# Editing a minibinder against a COQ10 START domain protein

The target is the coenzyme Q-binding protein COQ10 START domain-containing protein from leotiomyceta, possibly just one domain of it: MDGNAWPPKDGISTPTVSAAERVLAITASTQINAPASFVFDILLDTSTYPEWCTFVPKVTINSQPSSATQDRNTGTTDTNNHAILRRGTKFTFHAVMGHPGSKPTPTHLLINDISTPSAPSTYIPQESLQAGKFPGYTTDLSGVYRVAWKGDKVDFFAKGLNTERFHEIIVTGEEQCEVRTWEVMGGVLAHTVKWMYGKTLGRKFEEWCTDLKRFSEKRWTERRQ

The starting design is an 80-residue minibinder: NKLEKIIAAIMLELLEGLKTGNLKEALEAVKEIVKKNGYGDIEEEFLDVMLEMAQNYFEDFGDFDEELEEDFEEFEEEEQ

The two are predicted to dock like this:
């Protein structure tokens, strides 16, 4: 058995959307020739999205957490940039579900968790990882930057759509990393999403990874000059 | 999966209604699909969400994908 194969053959789940509730899972990955921390900073900085992300070219910050303690725990710099995703940030992705240039669809989201090597989180308990309850997740938190966001509690939750998305930026070298992203959906509306947009979301997640790779490698090359 | 087939049937009716301009007839067909399958009267808020999703899909792609129709027909054959 190739126990390190990703995505896991039997599917992936999240703390918010269990294997029993899972209707749809979308996965994508890529290798990036830039440091993991550099790529993670780009991912969390929503002001960069218009420059790189064709799937989500615009992000609106709806609210930021007021806790200074959370900001210190996430390892963010002393600059309190309003556009940076933090644990508890509520935000809206303006997602282009159709062809490039099509009208975006707003998706309301909340940052559940951020884990870094310098500030590892317990959102997924270590004993659950060791027990194999979360196949496909990196277990050594010292080698990964990980963020989770879920659907914000709006009318969709009241009508049966439950979602959670993860990114892992896995350290593979001083200037190399692997990005893994996945989203799991449950609830009655997830069947609608699966039927109408399942293939589309697969393509959009692959585009997301390609865009992030291209932008990150370009920005890293420029920085080293 | 029975729920997936019901939802696909609902969405196909809504998409066809949007395409042909016969949305009133499509909404009545959706209500009959829900009732026929034992779920009683569909909640209006849920119907509104389903309609919004159909409208967004139509705006995104202009026409519904022939592939969606083929997938639904395969569901019906499997149910037999």
């Amino acid at each position: 058995m190739d126990g390190n194969a990703w995505p896991p053959k039997d599917g992936i789940s999240t703390p918010t959307v269990s294997a029993a509730e899972r209707v749809l899972a979308i996965t994508a990955s890529t290798q990036i020739n830039a440091p993991a921390s550099f790529v993670f900073d780009i991912l969390l900085d929503t002001s960069t999205y218009p420059e790189w992300c064709t799937f989500v070219p615009k992000v609106t910050i709806n609210s930021q957490p007021s806790s200074a303690t959370q900001d210190r725990n996430t390892g963010t710099t002393d600059t309190n940039n309003h556009a940076i995703l933090r644990r508890g940030t509520k935000f809206t992705f303006h997602a282009v579900m159709g062809h490039p240039g099509s009208k975006p669809t707003p998706t309301h989201l909340l940052i559940n968790d951020i884990s870094t090597p310098s500030a590892p989180s317990t959102y997924i308990p270590q004993e659950s990882l060791q027990a194999g309850k979360f196949p496909g997740y990196t277990t050594d938190l010292s080698g990964v930057y990980r963020v989770a966001w879920k659907g914000d509690k709006v009318d969709f939750f009241a009508k049966g759509l439950n979602t959670e998305r993860f990114h892992e930026i896995i350290v593979t070298g001083e200037e190399q990393c692997e990005v893994r992203t996945w989203e799991v959906m449950g609830g009655v509306l997830a069947h609608t999403v699966k039927w109408m947009y399942g293939k589309t979301l697969g393509r959009k997640f692959e585009e997301w990874c390609t865009d992030l790779k291209r932008f990150s490698e370009k920005r890293w090359t420029e920085r080293r000059q | 999966n029975k729920l997936e087939k019901i939802i696909a049937a609902i969405m196909l009716e809504l998409l066809e209604g949007l395409k042909t301009g016969n949305l009133k007839e499509a909404l009545e067909a959706v209500k009959e699909i829900v009732k026929k399958n034992g779920y009683g009267d569909i909640e209006e808020e849920f119907l509104d969400v389903m309609l919004e999703m159909a409208q967004n899909y139509f705006e995104d792609f202009g026409d519904f994908d022939e592939e969606l129709e083929e997938d639904f027909e395969e569901f019906e054959e499997e149910e037999q």

The site centres on a helical stretch of the target that presents Val188, Leu189, His191, Thr192, Trp195, Met196 and Tyr197, a largely hydrophobic surface edged by Lys194 and Lys199. One neighbouring loop carries Met97 and Gly98, and another carries Phe156 and Lys159. Binder helix 1 lies along His191, Thr192 and Trp195, helix 3 runs from one loop to the other, and helix 4 reaches Trp195 and Lys199. Below, residues numbered up to 80 are the binder's, and all higher ones are the target's.

Every structure and outcome here comes from computation, with nothing measured in an assay. Each round edits the parent sequence, meaning the best design so far.

Round 1. Met11Tyr/Val49Gln sends predicted affinity down. In the parent sequence, Met11 on helix 1 rests against Thr192, Trp195 and Met196, while Val49 on helix 3 meets Phe156 and Leu189. The variant cannot be placed reliably on the target. A rigid ring may fit poorly at the first site, or a polar amide at the second, but the pair cannot tell us which.

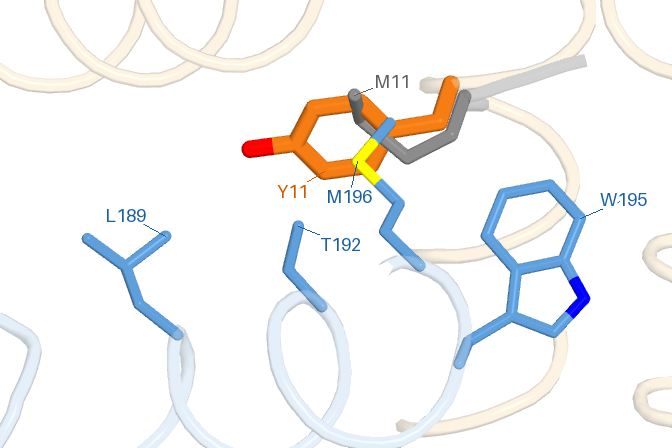
Met11Tyr beside target Leu189, Thr192, Trp195 and Met196, with the old side chain gray, the new one orange and the target's residues blue. In every panel, a dashed line is a polar contact in that particular model; the description keeps to bonds found in a majority of the models.

Round 2. Following Tyr57Pro/Asp60Glu, the complex is predicted to be far less stable. Tyr57 normally lies against Met196 and Tyr197, and Asp60 touches Met97 and Gly98 while hydrogen bonding to Tyr197. No trustworthy binding mode emerges for the variant. Proline is the natural suspect, since it removes the ring and tends to break helices, although the longer acid may contribute.

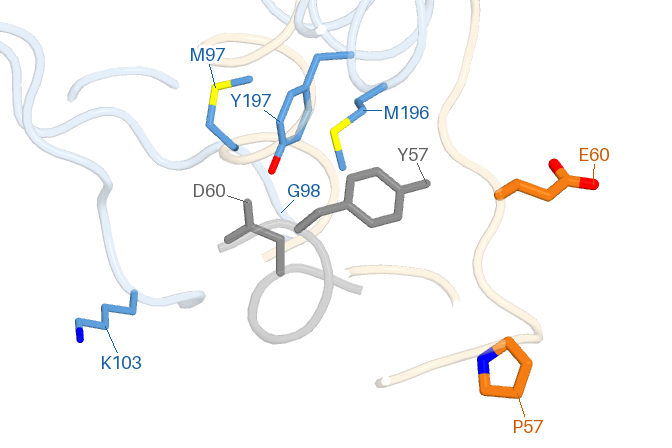
Tyr57Pro/Asp60Glu laid onto the earlier design's pose, near target Met97, Gly98, Met196 and Tyr197.

Round 3. The edit is Phe46Tyr, and the result is a tighter predicted binder than the parent sequence. Phe46 sits on Val188 and Leu189; the tyrosine keeps Val188 and reaches Lys159 and Gly160, where its polar tip plausibly suits the loop. Elsewhere, Met50 picks up Leu189, Leu15 meets Trp195 and Leu68 meets Met196, so the gain may partly reflect better overall seating. The edit is carried forward.

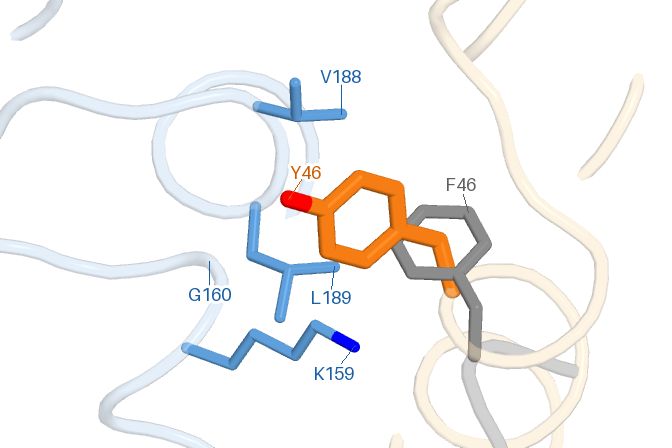
Phe46Tyr with target Lys159, Gly160, Val188 and Leu189.

Round 4. Leu15Lys/Glu45Lys: modelled binding deteriorates. Position 15 lets go of Trp195, and position 45 trades its salt bridge to Lys159 for contact with Phe156. The Asp60 hydrogen bond to Tyr197 and the Leu68 contact with Met196 also disappear. Lost hydrophobic cover and a positive charge near a target lysine are both credible causes, and neither edit is kept.

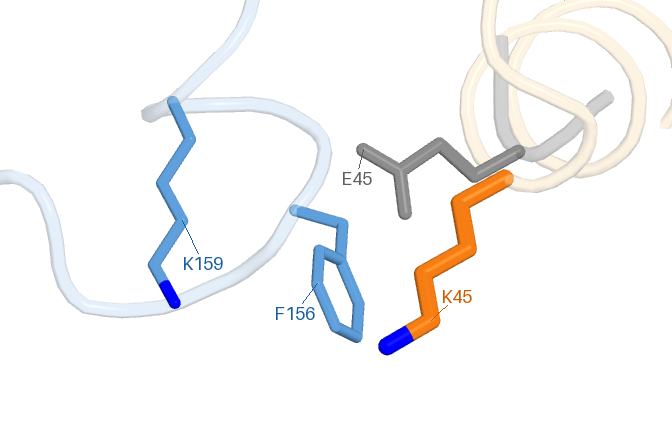
Glu45Lys with target Phe156 and Lys159.

Round 5. Tyr57Leu sends computed affinity sharply down. The ring that lay against Met196 and Tyr197 is gone, and the binder's placement becomes uncertain. Leucine is hydrophobic and comfortable in a helix, so this single edit suggests that the site needs something more of tyrosine, probably its reach and flat aromatic face.

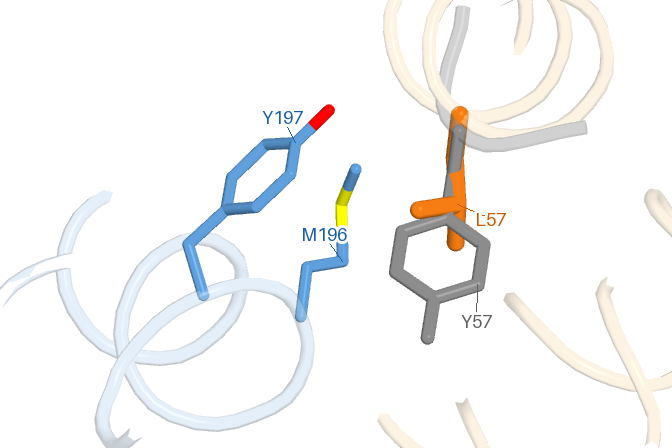
Tyr57Leu with target Met196 and Tyr197.

Round 6. Following Tyr46Ile/Glu59Val, the modelled complex is about equally stable. Ile46 contacts Leu189 in place of Lys159, Gly160 and Val188, and Val59 gives up a glancing contact with Lys103. Tyrosine's reach to the loop may therefore be only one workable arrangement, unless the valine offsets a loss. The parent sequence keeps Tyr46 and Glu59.

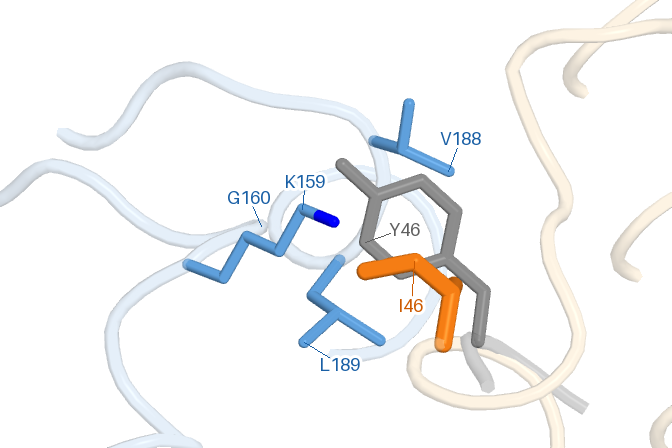
Tyr46Ile with target Lys159, Gly160, Val188 and Leu189.

Round 7. The pair under test is Ala8Val/Glu43Asp, and it is predicted to bind about as tightly as the parent sequence. Valine leans on Trp195 as alanine does, and Asp43 grazes Lys159, whereas Glu43 has no consistent partner. The extra bulk beside the tryptophan seems tolerated without being useful, and both edits are set aside.

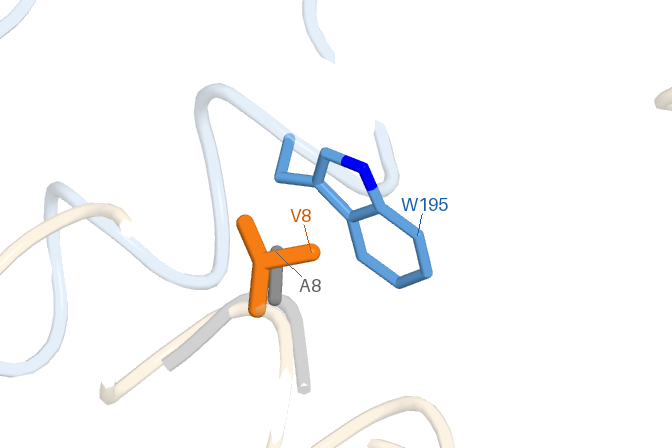
Ala8Val with target Trp195.

Round 8. Met11Thr/Phe61Gln: predicted binding deteriorates severely. The edits replace the methionine on Thr192, Trp195 and Met196 and the ring on Gly98, His99 and Tyr197, and the variant has no dependable docked position. Each puts a polar side chain where a larger hydrophobic one sat, so either could account for the loss.

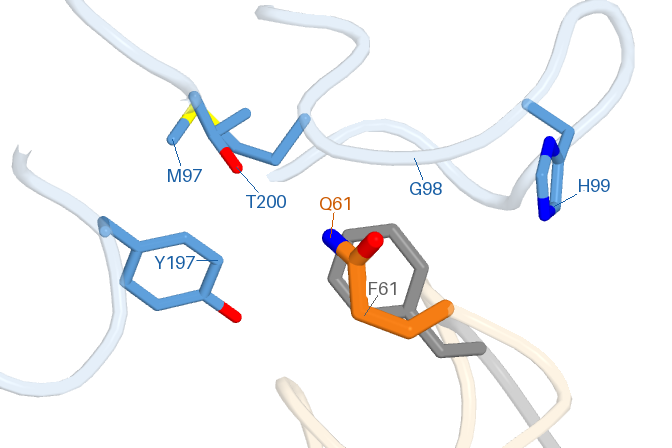
Phe61Gln with target Met97, Gly98, His99, Tyr197 and Thr200.

Round 9. Glu43Asp alone leaves expected affinity essentially flat. The aspartate forms a salt bridge with Lys159 that the glutamate lacks. That lysine already pairs with Glu45 in the parent sequence, and surface ion pairs compete with water, which may explain why another adds so little. The edit is not kept.

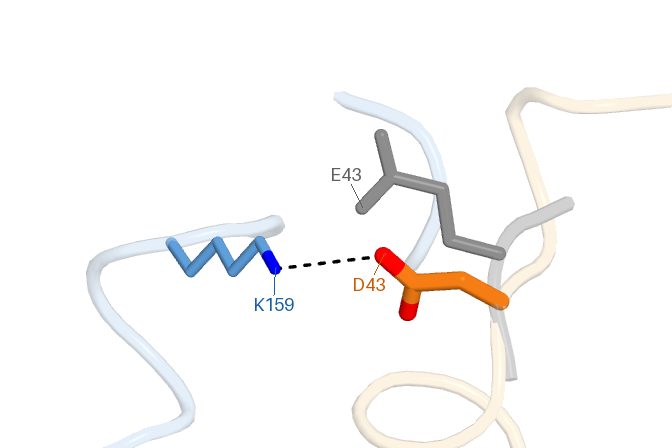
Glu43Asp with target Lys159.

Round 10. Following Glu4Asp/Asp60Asn, the computed stability of the complex is about the same. Asp4 preserves the salt bridge to Lys194 and hydrogen bonds to His191. Asn60 loses the hydrogen bond to Tyr197 and only brushes that residue, Gly98, Ser102, Lys103 and Thr105. The bond thus looks dispensable, though position 4 could be compensating. The parent sequence stands.

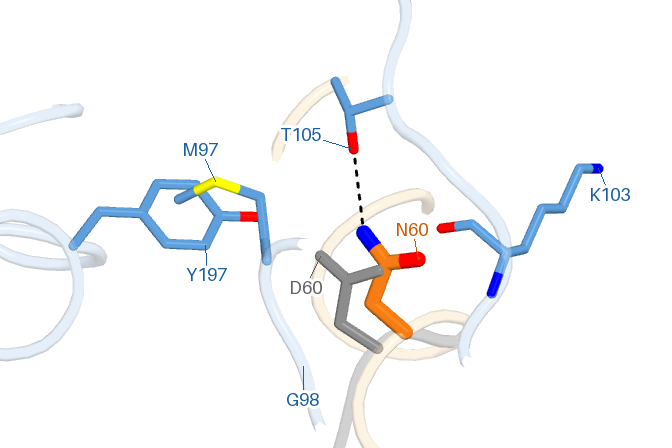
Asp60Asn with target Met97, Gly98, Lys103, Thr105 and Tyr197.

Round 11. Here the edit is Met11Phe, and it gives a far looser predicted binder. Phenylalanine touches the same Thr192, Trp195 and Met196, but Leu15 leaves Trp195, Tyr46 leaves Val188 and Leu68 leaves Met196. A new hydrogen bond from Tyr46 to the Lys159 backbone and a Phe72 contact with Trp195 do not make up for it. Flexible methionine probably fits a space that a ring can occupy only by disturbing its neighbours.

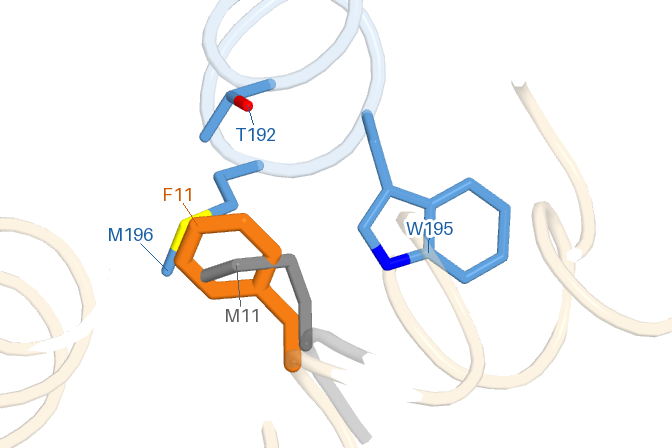
Met11Phe with target Thr192, Trp195 and Met196.

Round 12. Leu12Met/Phe64Ile: modelled binding improves over the parent sequence. Leu12 by now only skims Trp195, whereas the longer methionine settles against it. Position 64, in a binder loop, has no persistent target contact before or after. Phe61 also gains Thr200, while Leu68 loses Met196. Better cover of the tryptophan is the simplest reading, but an indirect effect of the loop remains possible. Both edits are carried forward.

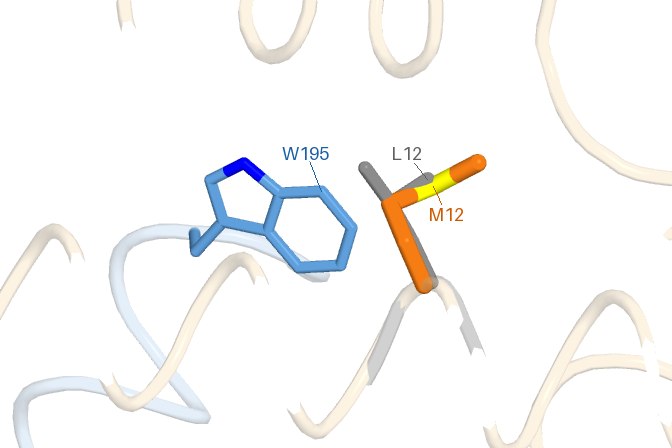
Leu12Met with target Trp195.

Round 13. Glu4Ser leaves predicted affinity roughly level. A salt bridge to Lys194 gives way to a hydrogen bond with His191. Together with round 10, this suggests that the start of helix 1 accepts several polar side chains and does not need a charge. Glu4 stays.

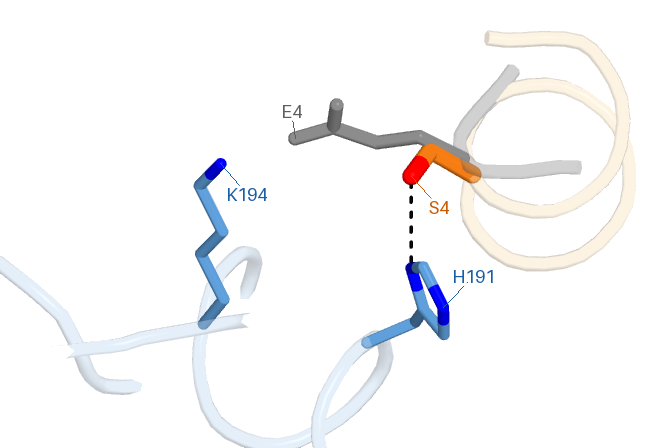
Glu4Ser with target His191 and Lys194.

Round 14. Following Val49Ala/Phe61Leu, the complex is expected to be much less stable. Ala49 retains Phe156 and Phe157 but no longer reaches Leu189, and Leu61 holds none of the ring's contacts with Gly98, Tyr197 and Thr200. Tyr46 also slips off Val188 and Leu68 off Trp195, although Met53 gains Met196. Both replacements are nonpolar, which points to size and shape at one or both positions.

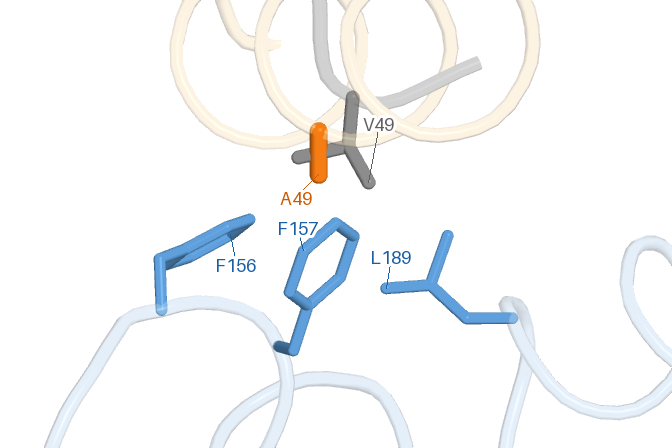
Val49Ala with target Phe156, Phe157 and Leu189.

Round 15. The pair evaluated is Ile7Gln/Tyr57Leu, and the result is a far looser binder by prediction. In the parent sequence Ile7 rests on His191 and Thr192, and Tyr57 on Met196; the variant's contacts are too uncertain to read. Since Tyr57Leu causes a large loss by itself in round 5, we learn little about glutamine at position 7.

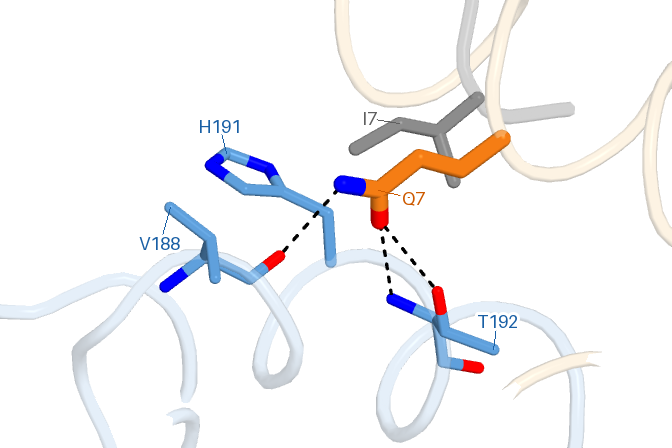
Ile7Gln with target Val188, His191 and Thr192.

Round 16. Leu15Ala/Asp71Gln: computed binding weakens. Ala15 falls short of Trp195, while position 71 moves from a faint contact with Lys199 onto that tryptophan, and Phe61 loses Thr200. As in round 4, replacing Leu15 accompanies a loss. That suggests its hydrophobic contact is useful, though neither round isolates it.

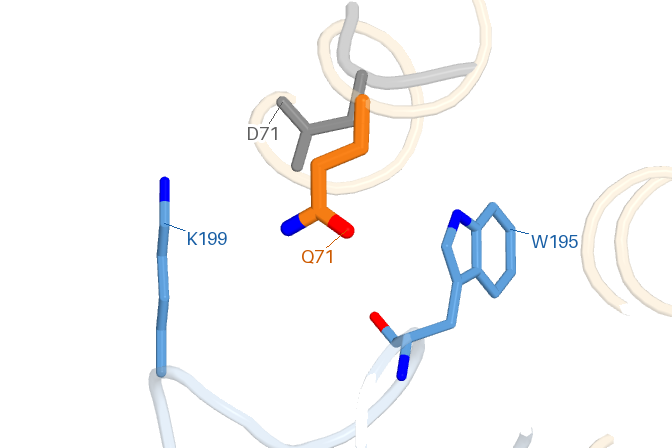
Asp71Gln with target Trp195 and Lys199.

Round 17. Glu43Tyr/Glu52Gln sends predicted affinity up. Neither residue at position 43 holds a contact with the target. Glu52 only grazes Phe157, whereas Gln52 lies against Phe156; Met53 joins it there, and Phe75 reaches Trp195. A neutral amide plausibly suits this aromatic patch better than a carboxylate does, but Tyr43 may help in ways the contacts do not show. Both edits are kept.

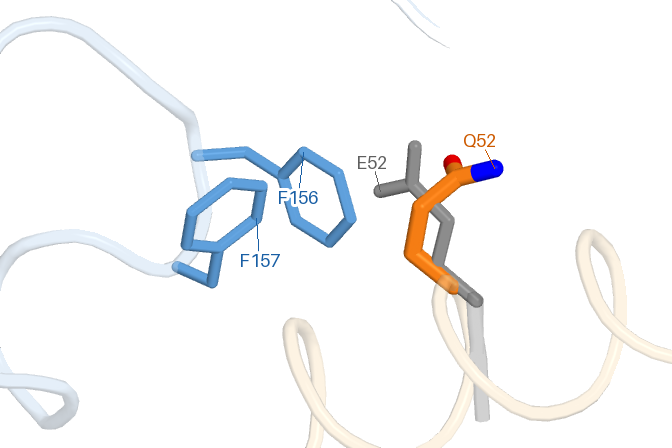
Glu52Gln with target Phe156 and Phe157.

The best design overall carries Leu12Met/Glu43Tyr/Phe46Tyr/Glu52Gln/Phe64Ile. It is predicted to bind far better than the starting design, and its interface is modelled with confidence.

Its sequence is: NKLEKIIAAIMMELLEGLKTGNLKEALEAVKEIVKKNGYGDIYEEYLDVMLQMAQNYFEDFGDIDEELEEDFEEFEEEEQ

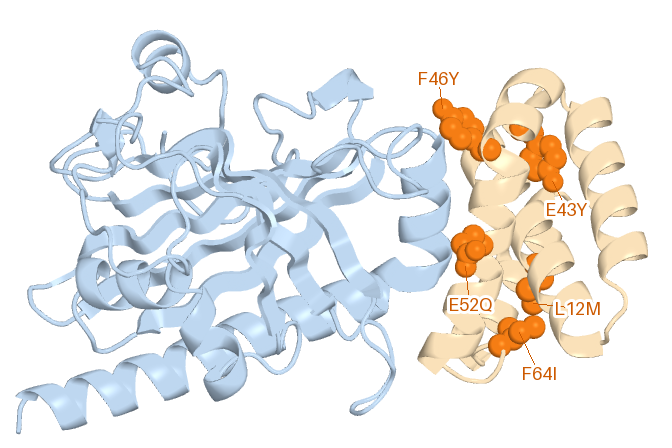
The whole final complex, with the target pale blue, the binder pale orange and the side chains that differ from the start as orange spheres.

The predictions favor a binder that covers the target's helical surface with closely fitted hydrophobic side chains. The clearest preferences, each supported by a single edit, are for flexible methionine at position 11 against Thr192, Trp195 and Met196, and tyrosine at 57 against Met196 and Tyr197. Paired edits also point to phenylalanine at 61 by Gly98 and Tyr197, a nonpolar residue as large as valine at 49, and methionine at 12 with leucine at 15 around Trp195.

Toward the target's Phe156 loop, the predictions favor tyrosine over phenylalanine at 46, although isoleucine may also serve. More tentatively, they favor a neutral amide at 52 and an acid at 45 facing Lys159. Position 4 tolerates different polar residues, and conservative changes at 8 and 60 appear to matter little.

The things to avoid are a ring at 11, smaller or nonaromatic replacements at 57 and probably 61, and charged or very short side chains at 15. An extra salt bridge at the rim brings no predicted gain here, so the fit of the hydrophobic centre deserves attention first.